# Side-chain replacements in a minibinder against a bacterial nucleotidyltransferase

## The starting design and its site

The starting design is a helical minibinder of 65 residues that rests its first and third helices against a bacterial nucleotidyltransferase.

Target sequence: MNRLRKMDSGYSCYVYCKNELAVVLGEQGQKLDRTLSSLVSAKILTRAARGVYVFAYSSHIGEGTLHQVARRLRPGELVWESLESALSRWNMISQIPVDRVTFMTTGREGETRTPYGVIEFTHCKLQWSRILPNLIARDGGLTPLASKQWAYRDLKATGRNLDLMDMDELEDDDDWN

Starting binder sequence: MDRLVEEILRWAKAIFGVFNPKYREIAERVIRRAVEETGKEEDELTPEERLRVRTDVLEEARKLA

Predicted starting complex, target first:
């Protein structure tokens, strides 16, 4: 409890994979496994997904929590918000589930349900050098956001539902605030 | 205007979710290389050159993540 609270209040670190918790708690192997099981049972940690844990008392739990979980699910890969959820942020689409975020990743596709919402991964085969120029870095624990034009490009490339788009908004030259 | 190294470190945090002292070392080395190769000062790099440096740093930092 004390180490997890210090990480949260001092560094805003509250979402972890198992290996990160090994460092934070100073434990490894079977001892770490028992400690994690105990902390989950005591509701001090929430198991958000396989191998991904959230400090349940964090004051930082919010919109960025699902994004931080998503990042831990694809280690070493690029993860960015795109497709329907990004287009909704750009006002290109008016209907999207509140609890679902659509991510693109250079890693494996898939869907993961968590207590914080649903993570949807779609695979992008492009190199990082093609992707990165089209992303916007964000604070608050959020993944990079695809630009309006790149979110549309991602949607088209994956054959997803274009009928929801407002094509007039695509031509506006909006900056991310 | 933020220094290029600080911009790159914000991107590394956004992508990798953690801070690692080696990210700054990588960024400073790649920036120095770009300065030497172009003959420009850091603040004279074009937006395209800055993007290339950032991309190179992030791809190298990926190996540590």
């Amino acid at each position: 409890m004390n180490r997890l609270r210090k990480m949260d209040s001092g560094y805003s670190c509250y979402v972890y994979c198992k290996n990160e918790l090994a460092v934070v708690l100073g434990e490894q192997g079977q001892k770490l496994d028992r400690t994690l099981s105990s902390l989950v049972s005591a509701k001090i940690l929430t198991r958000a997904a396989r191998g991904v844990y959230v400090f349940a008392y964090s004051s930082h739990i919010g919109e960025g929590t699902l994004h931080q979980v998503a990042r831990r699910l694809r280690p070493g890969e690029l993860v960015w918000e795109s497709l329907e959820s990004a287009l909704s942020r750009w006002n290109m689409i008016s209907q999207i589930p509140v609890d679902r975020v659509t991510f693109m990743t250079t890693g494996r596709e898939g869907e993961t349900r968590t207590p914080y919402g649903v993570i949807e991964f779609t695979h992008c085969k492009l190199q990082w050098s093609r992707i990165l120029p089209n992303l916007i870095a964000r604070d608050g624990g959020l993944t990079p956001l695809a630009s309006k034009q790149w979110a549309y490009r991602d949607l088209k490339a994956t054959g997803r539902n274009l009928d929801l788009m407002d094509m007039d908004e695509l031509e506006d030259d909006d900056d991310w605030n | 205007m933020d220094r290029l190294v600080e911009e790159i470190l914000r991107w590394a945090k956004a992508i990798f979710g953690v801070f690692n002292p080696k990210y700054r070392e990588i960024a400073e080395r790649v920036i120095r290389r770009a300065v030497e190769e172009t003959g420009k000062e850091e603040d004279e790099l074009t937006p395209e050159e800055r993007l290339r440096v950032r991309t190179d740093v992030l791809e190298e930092a990926r190996k540590l993540a």

On helix 1 of the binder, Trp11 lies against a target loop surface formed by Leu135, Ile136, Ala137 and Pro144. The backbones of Ala14 and Ile15 hydrogen-bond to target Arg71, while the side chains of Ile15 and Phe16 meet target Leu78 and Trp128, respectively.

On helix 3, Leu51 touches target Pro133, Thr55 meets target Ser129 and Leu132, and Leu58 rests on the same leucine. Binder Glu59 and Arg62 both lie against target Trp128, and the arginine also reaches target Gly76 and Glu77.

Each candidate carries one replacement and is compared with the baseline, the best design up to that point. All structures and binding effects are computed estimates that only experiments could confirm.

## Helix 3 and the target loops

The first candidate carries R62Y. The original arginine forms a salt bridge with target Glu77, hydrogen-bonds to the backbone of Gly76 and leans on Trp128. Our model suggests that R62Y severely hinders recognition of the target. The candidate cannot be placed reliably, so its contacts are unknown. A rigid ring may be a poor substitute for a long, flexible, positively charged side chain here, and Arg62 stays.

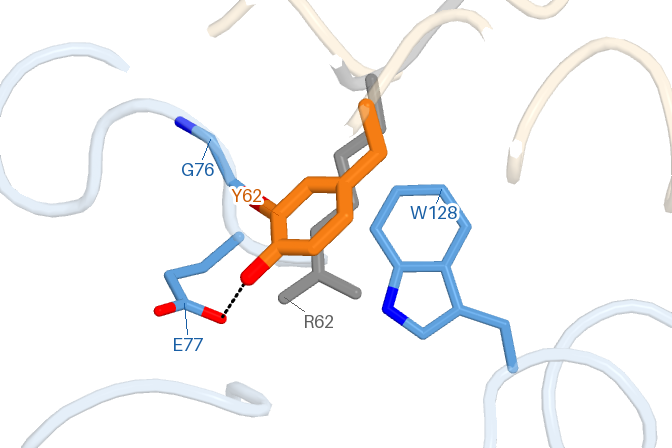
R62Y, with the old side chain in gray, the new one in orange and target Gly76, Glu77 and Trp128 in blue. Dashes in these pictures mark polar contacts in a single prediction; the text follows the consensus of the predictions, so the two can differ.

L51Y replaces the leucine that rests on target Pro133. In this binder, the change is predicted to reduce binding. The tyrosine only grazes the proline, although binder Arg54 gains a hydrogen bond to the backbone of target Leu132. The poorer fit against Pro133 appears to outweigh that gain, and the starting design remains the baseline.

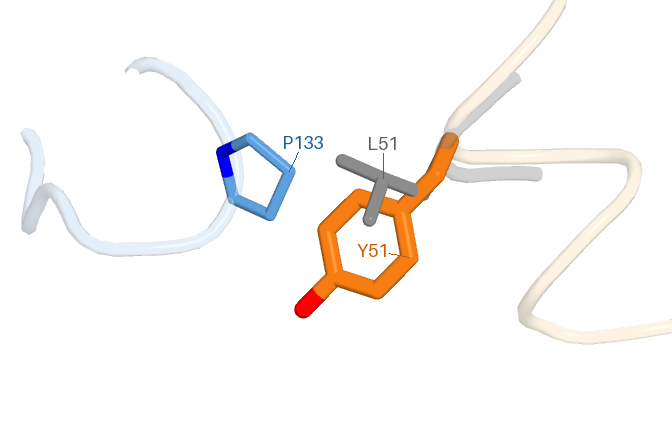
L51Y beside target Pro133.

## Helix 1 and the surface around target Trp128

R10Y changes a helix 1 arginine that has no lasting contact with the target. The replacement is expected to leave the binder much better able to bind. Tyr10 lies against target Ala137 and Asp139 and hydrogen-bonds to both the side chain and the backbone of the aspartate. Binder Ala14 also comes into contact with Ala137. Tyrosine probably suits this loop because its ring covers surface while its hydroxyl reaches polar partners. R10Y joins the baseline.

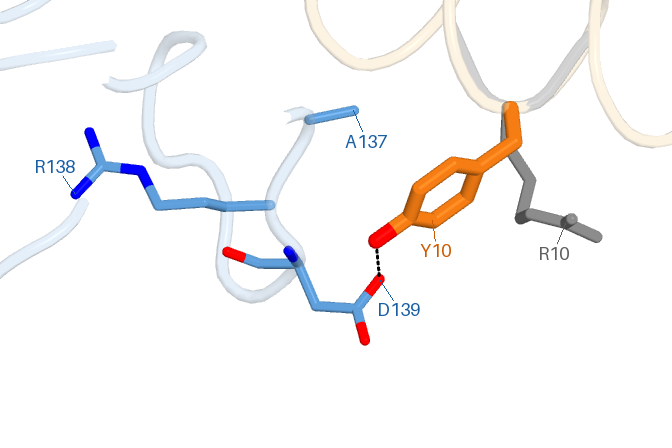
R10Y with target Ala137, Arg138 and Asp139.

I15L moves the branch point of the side chain that meets target Leu78. It weakens predicted binding substantially. Leu15 still touches Leu78, shows the backbone hydrogen bond to Arg71 seen in the starting design, and also reaches target Leu132 and Pro144. These contacts do not explain the loss, and they illustrate that touching more of the target need not mean fitting it better. The baseline keeps Ile15.

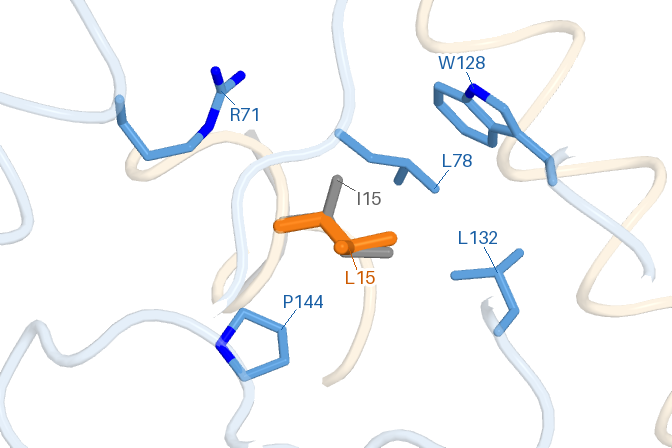
I15L among target Arg71, Leu78, Trp128, Leu132 and Pro144.

E59F exchanges the helix 3 glutamate that lies against target Trp128 for an aromatic residue. Our model suggests that this enhances recognition of the target. Phe59 keeps the tryptophan contact and binder Ile15 now reaches target Pro144, while binder Arg62 loses its hydrogen bond to Gly76 and its salt bridge with Glu77. A nonpolar neighbor probably suits the indole ring better than a carboxylate, which is costly to shield from water. The baseline becomes R10Y+E59F.

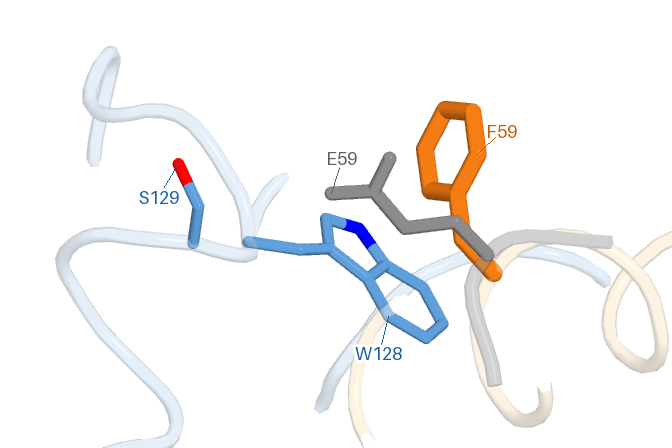
E59F next to target Trp128 and Ser129.

F16W enlarges the helix 1 ring that also touches target Trp128. In this binder, the replacement reduces computed binding. Trp16 meets the same target residue, so the contacts offer no clear cause. The larger ring may be harder to accommodate beside the target tryptophan, and Phe16 is retained.

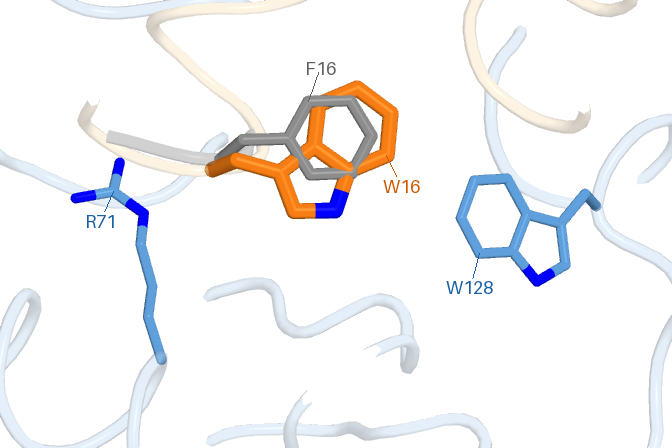
F16W with target Arg71 and Trp128.

R62A shortens the arginine, whose only steady partner in the current baseline is target Trp128. The variant is predicted to be far less able to bind. Ala62 touches target Gly76 and Trp128, and binder Thr55 and Leu58 also come against the tryptophan. This rearranged packing apparently cannot make up for the reach or charge of arginine, even though the salt bridge is already absent from the baseline. The candidate is set aside.

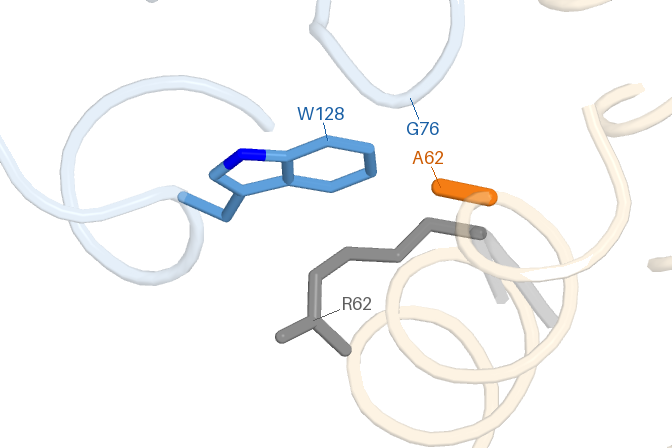
R62A near target Gly76 and Trp128.

A14G removes the helix 1 methyl group that rests on target Ala137. It weakens modelled binding. Gly14 makes a backbone hydrogen bond to target Arg71, as alanine does in the starting design, but the Ala137 contact is gone. Both the lost packing and the low helix propensity of glycine could contribute, and Ala14 stays.

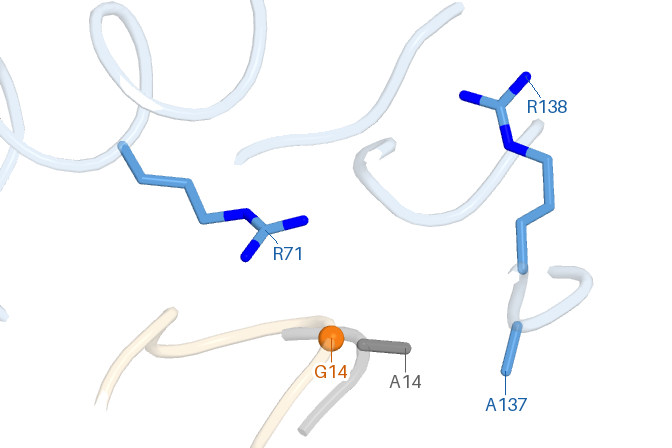
A14G with target Arg71, Ala137 and Arg138.

R62L puts a branched hydrophobic side chain in place of the arginine lying on target Trp128. Our model suggests that it greatly hinders recognition, and no dependable bound arrangement emerges. Aromatic, small and aliphatic replacements all fare poorly here, which implies that nonpolar contact alone is insufficient. The length of arginine and its positive charge near target Glu77 may both matter. The baseline is unchanged.

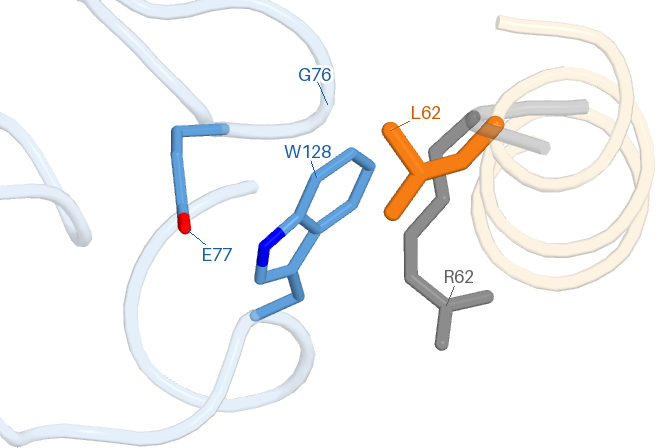
R62L alongside target Gly76, Glu77 and Trp128.

## The loop-facing side of helix 1 and a binder loop

Y10W replaces the tyrosine that covers target Ala137 and Asp139 and hydrogen-bonds to the latter. In this binder, it is predicted to reduce binding sharply. Trp10 lies against target Ala137 and Arg138 but makes no hydrogen bond to Asp139. Together with the result for arginine, this suggests that the position depends on a well-placed hydroxyl more than on bulk. Tyr10 is kept.

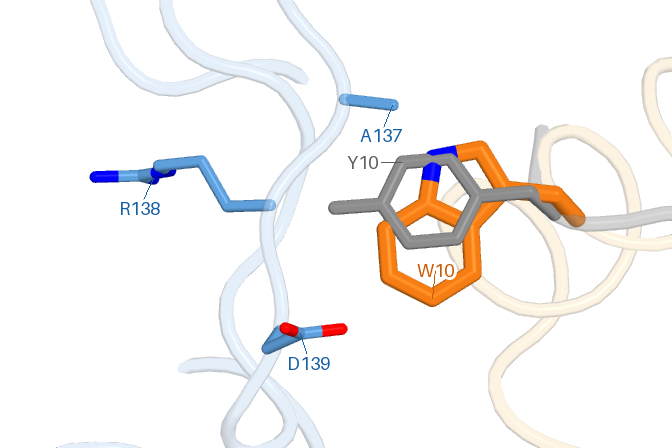
Y10W beside target Ala137, Arg138 and Asp139.

E42A removes a negative charge from a binder loop, at a position with no persistent target contact. The variant is expected to be about as able to bind as the baseline. The alanine likewise stays clear of the target, which probably explains the neutral result. The replacement is not carried forward.

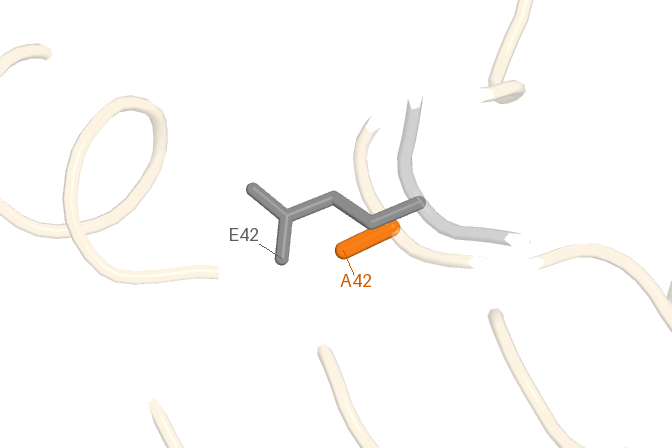
E42A, with no target residue near enough to be drawn.

W11Q substitutes a polar amide for the indole that spans target Leu135, Ile136, Ala137 and Pro144. It greatly weakens predicted binding, and the position of the binder on the target becomes uncertain. Glutamine is probably too small and polar to cover this broad, nonpolar patch. Trp11 remains.

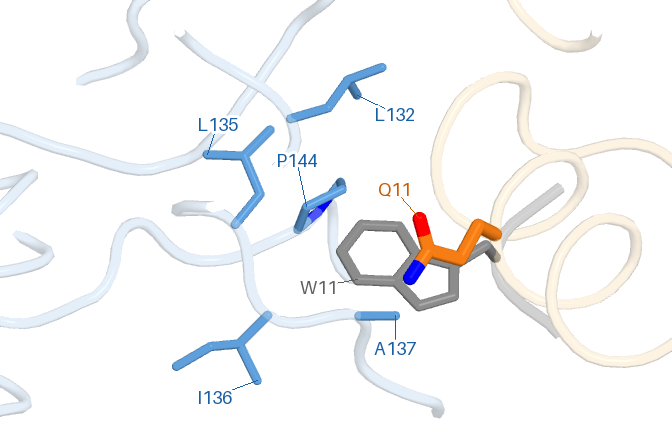
W11Q with target Leu132, Leu135, Ile136, Ala137 and Pro144.

W11R places a long, charged side chain where the tryptophan meets that same patch. Our model suggests that this strongly hinders recognition. Again, no bound structure can be assigned with confidence. Arginine has length and a flat end group, but its charge is likely unwelcome on a hydrophobic surface, and the baseline stands.

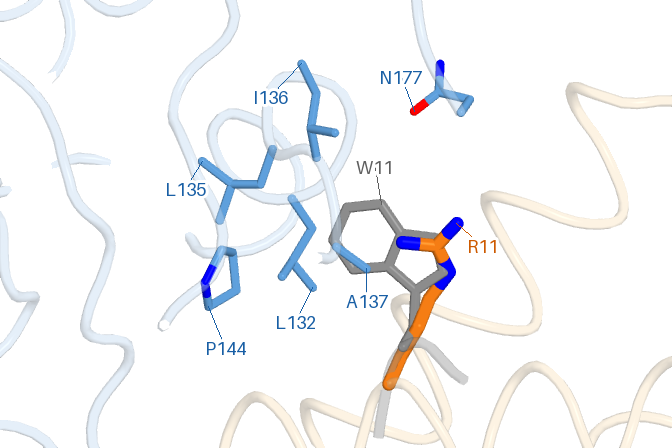
W11R with target Leu132, Leu135, Ile136, Ala137, Pro144 and Asn177.

## The hydrophobic surface around target Leu132

I15V trims one carbon from the isoleucine that now touches target Leu78 and Pro144. In this binder, the replacement is predicted to boost binding. Val15 keeps Leu78 and shows the backbone hydrogen bond to target Arg71, but no longer reaches Pro144. Nearby, the backbone of binder Gly17 gains a hydrogen bond to target Gln68.

Valine, like isoleucine and unlike leucine, branches close to the backbone. Keeping that shape in a smaller side chain may let the end of helix 1 settle more comfortably on the target. The baseline becomes R10Y+I15V+E59F.

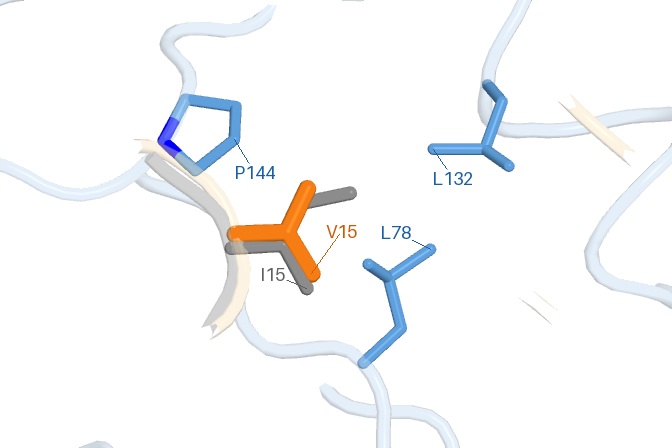
I15V among target Leu78, Leu132 and Pro144.

W11Y puts a smaller aromatic ring in place of the tryptophan covering target Leu135, Ile136, Ala137 and Pro144. The variant is expected to be much less able to bind. Tyr11 hydrogen-bonds to the backbones of target Leu132 and Leu135 and touches Leu135 and Ala137, but it loses Ile136 and Pro144. The bond from binder Gly17 to target Gln68 also disappears. As with glutamine and arginine, the likely shortfall is in broad nonpolar coverage, which the new hydrogen bonds do not seem to repay. Trp11 is retained.

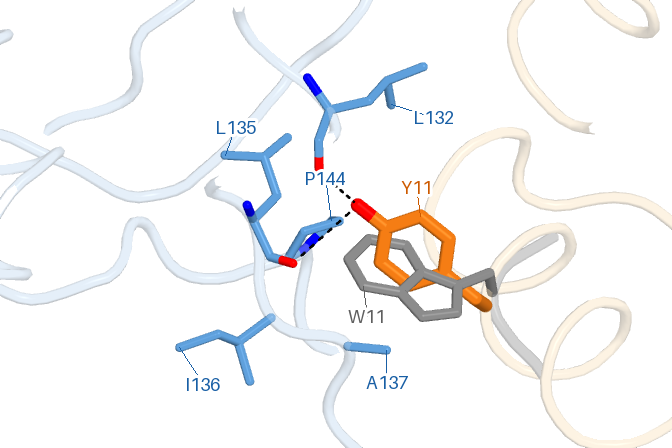
W11Y against target Leu132, Leu135, Ile136, Ala137 and Pro144.

F16A removes the ring that helix 1 presents to target Trp128. It weakens computed binding severely and leaves no trustworthy model of the complex. A methyl group probably cannot span the distance to the tryptophan. Given the milder loss with F16W, phenylalanine appears to be near the preferred size, and it stays.

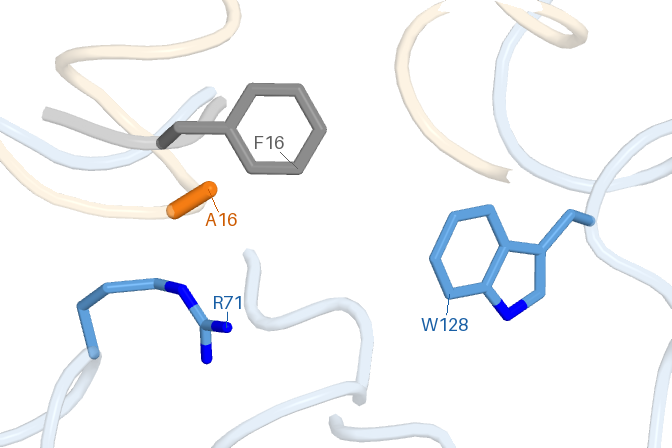
F16A near target Arg71 and Trp128.

F59I swaps the helix 3 ring on target Trp128 for an aliphatic side chain. Our model suggests that recognition is essentially unaffected. Ile59 touches target Trp128 and Ser129. Elsewhere, binder Tyr10 gains contact with target Arg138 and recovers a hydrogen bond to the Asp139 backbone, while binder Val15 loses target Leu78. The similar results for isoleucine and phenylalanine suggest that nonpolar character matters more here than aromaticity. The baseline keeps Phe59.

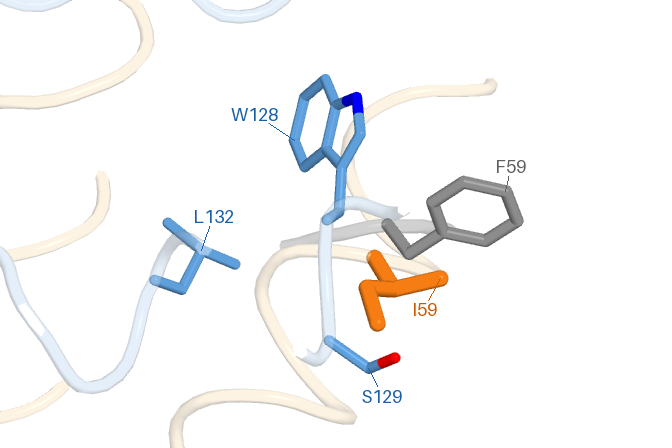
F59I with target Trp128, Ser129 and Leu132.

L58Q introduces an amide in place of the helix 3 leucine that rests on target Leu132. In this binder, it is predicted to reduce binding greatly, and the candidate has no well-defined placement. A polar group probably disrupts the hydrophobic contact between the leucines, although an effect on the binder's own fold is also possible. Leu58 is kept.

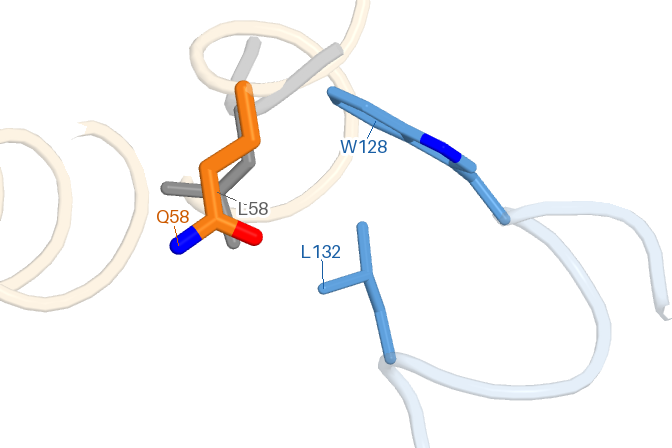
L58Q beside target Trp128 and Leu132.

## The interface as a whole

The best design overall is R10Y+I15V+E59F. Its predicted binding is far better than that of the starting design, and its interface is modelled with confidence.

Final binder sequence: MDRLVEEILYWAKAVFGVFNPKYREIAERVIRRAVEETGKEEDELTPEERLRVRTDVLFEARKLA

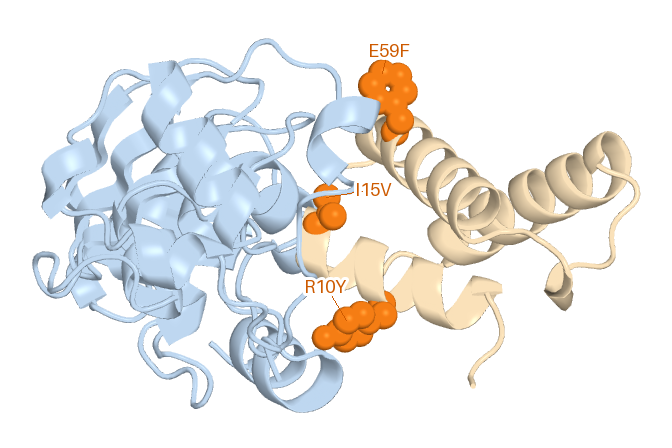
The final complex, with the target in pale blue, the binder in pale orange and the side chains changed by R10Y+I15V+E59F as orange spheres.

The predictions favor a binder with closely fitted nonpolar side chains, supported by hydrogen bonds. On helix 1, they favor tryptophan at position 11 to cover target Leu135, Ile136, Ala137 and Pro144, and tyrosine at position 10 to bond with target Asp139. Alanine at 14 and valine at 15 supply compact contacts with target Ala137 and Leu78, while the local backbone engages target Arg71 and Gln68.

Around target Trp128, the preferred binder residues are phenylalanine at 16, a hydrophobic residue such as phenylalanine or isoleucine at 59, and arginine at 62. Leucines at 51 and 58 suit target Pro133 and Leu132.

The predictions argue against polar side chains at binder positions 11 and 58, tryptophan at 10, glycine at 14, leucine at 15 and tyrosine at 51. They also disfavor a much smaller or a larger side chain at 16 and any of the tested substitutes for Arg62, even one that brings added contacts.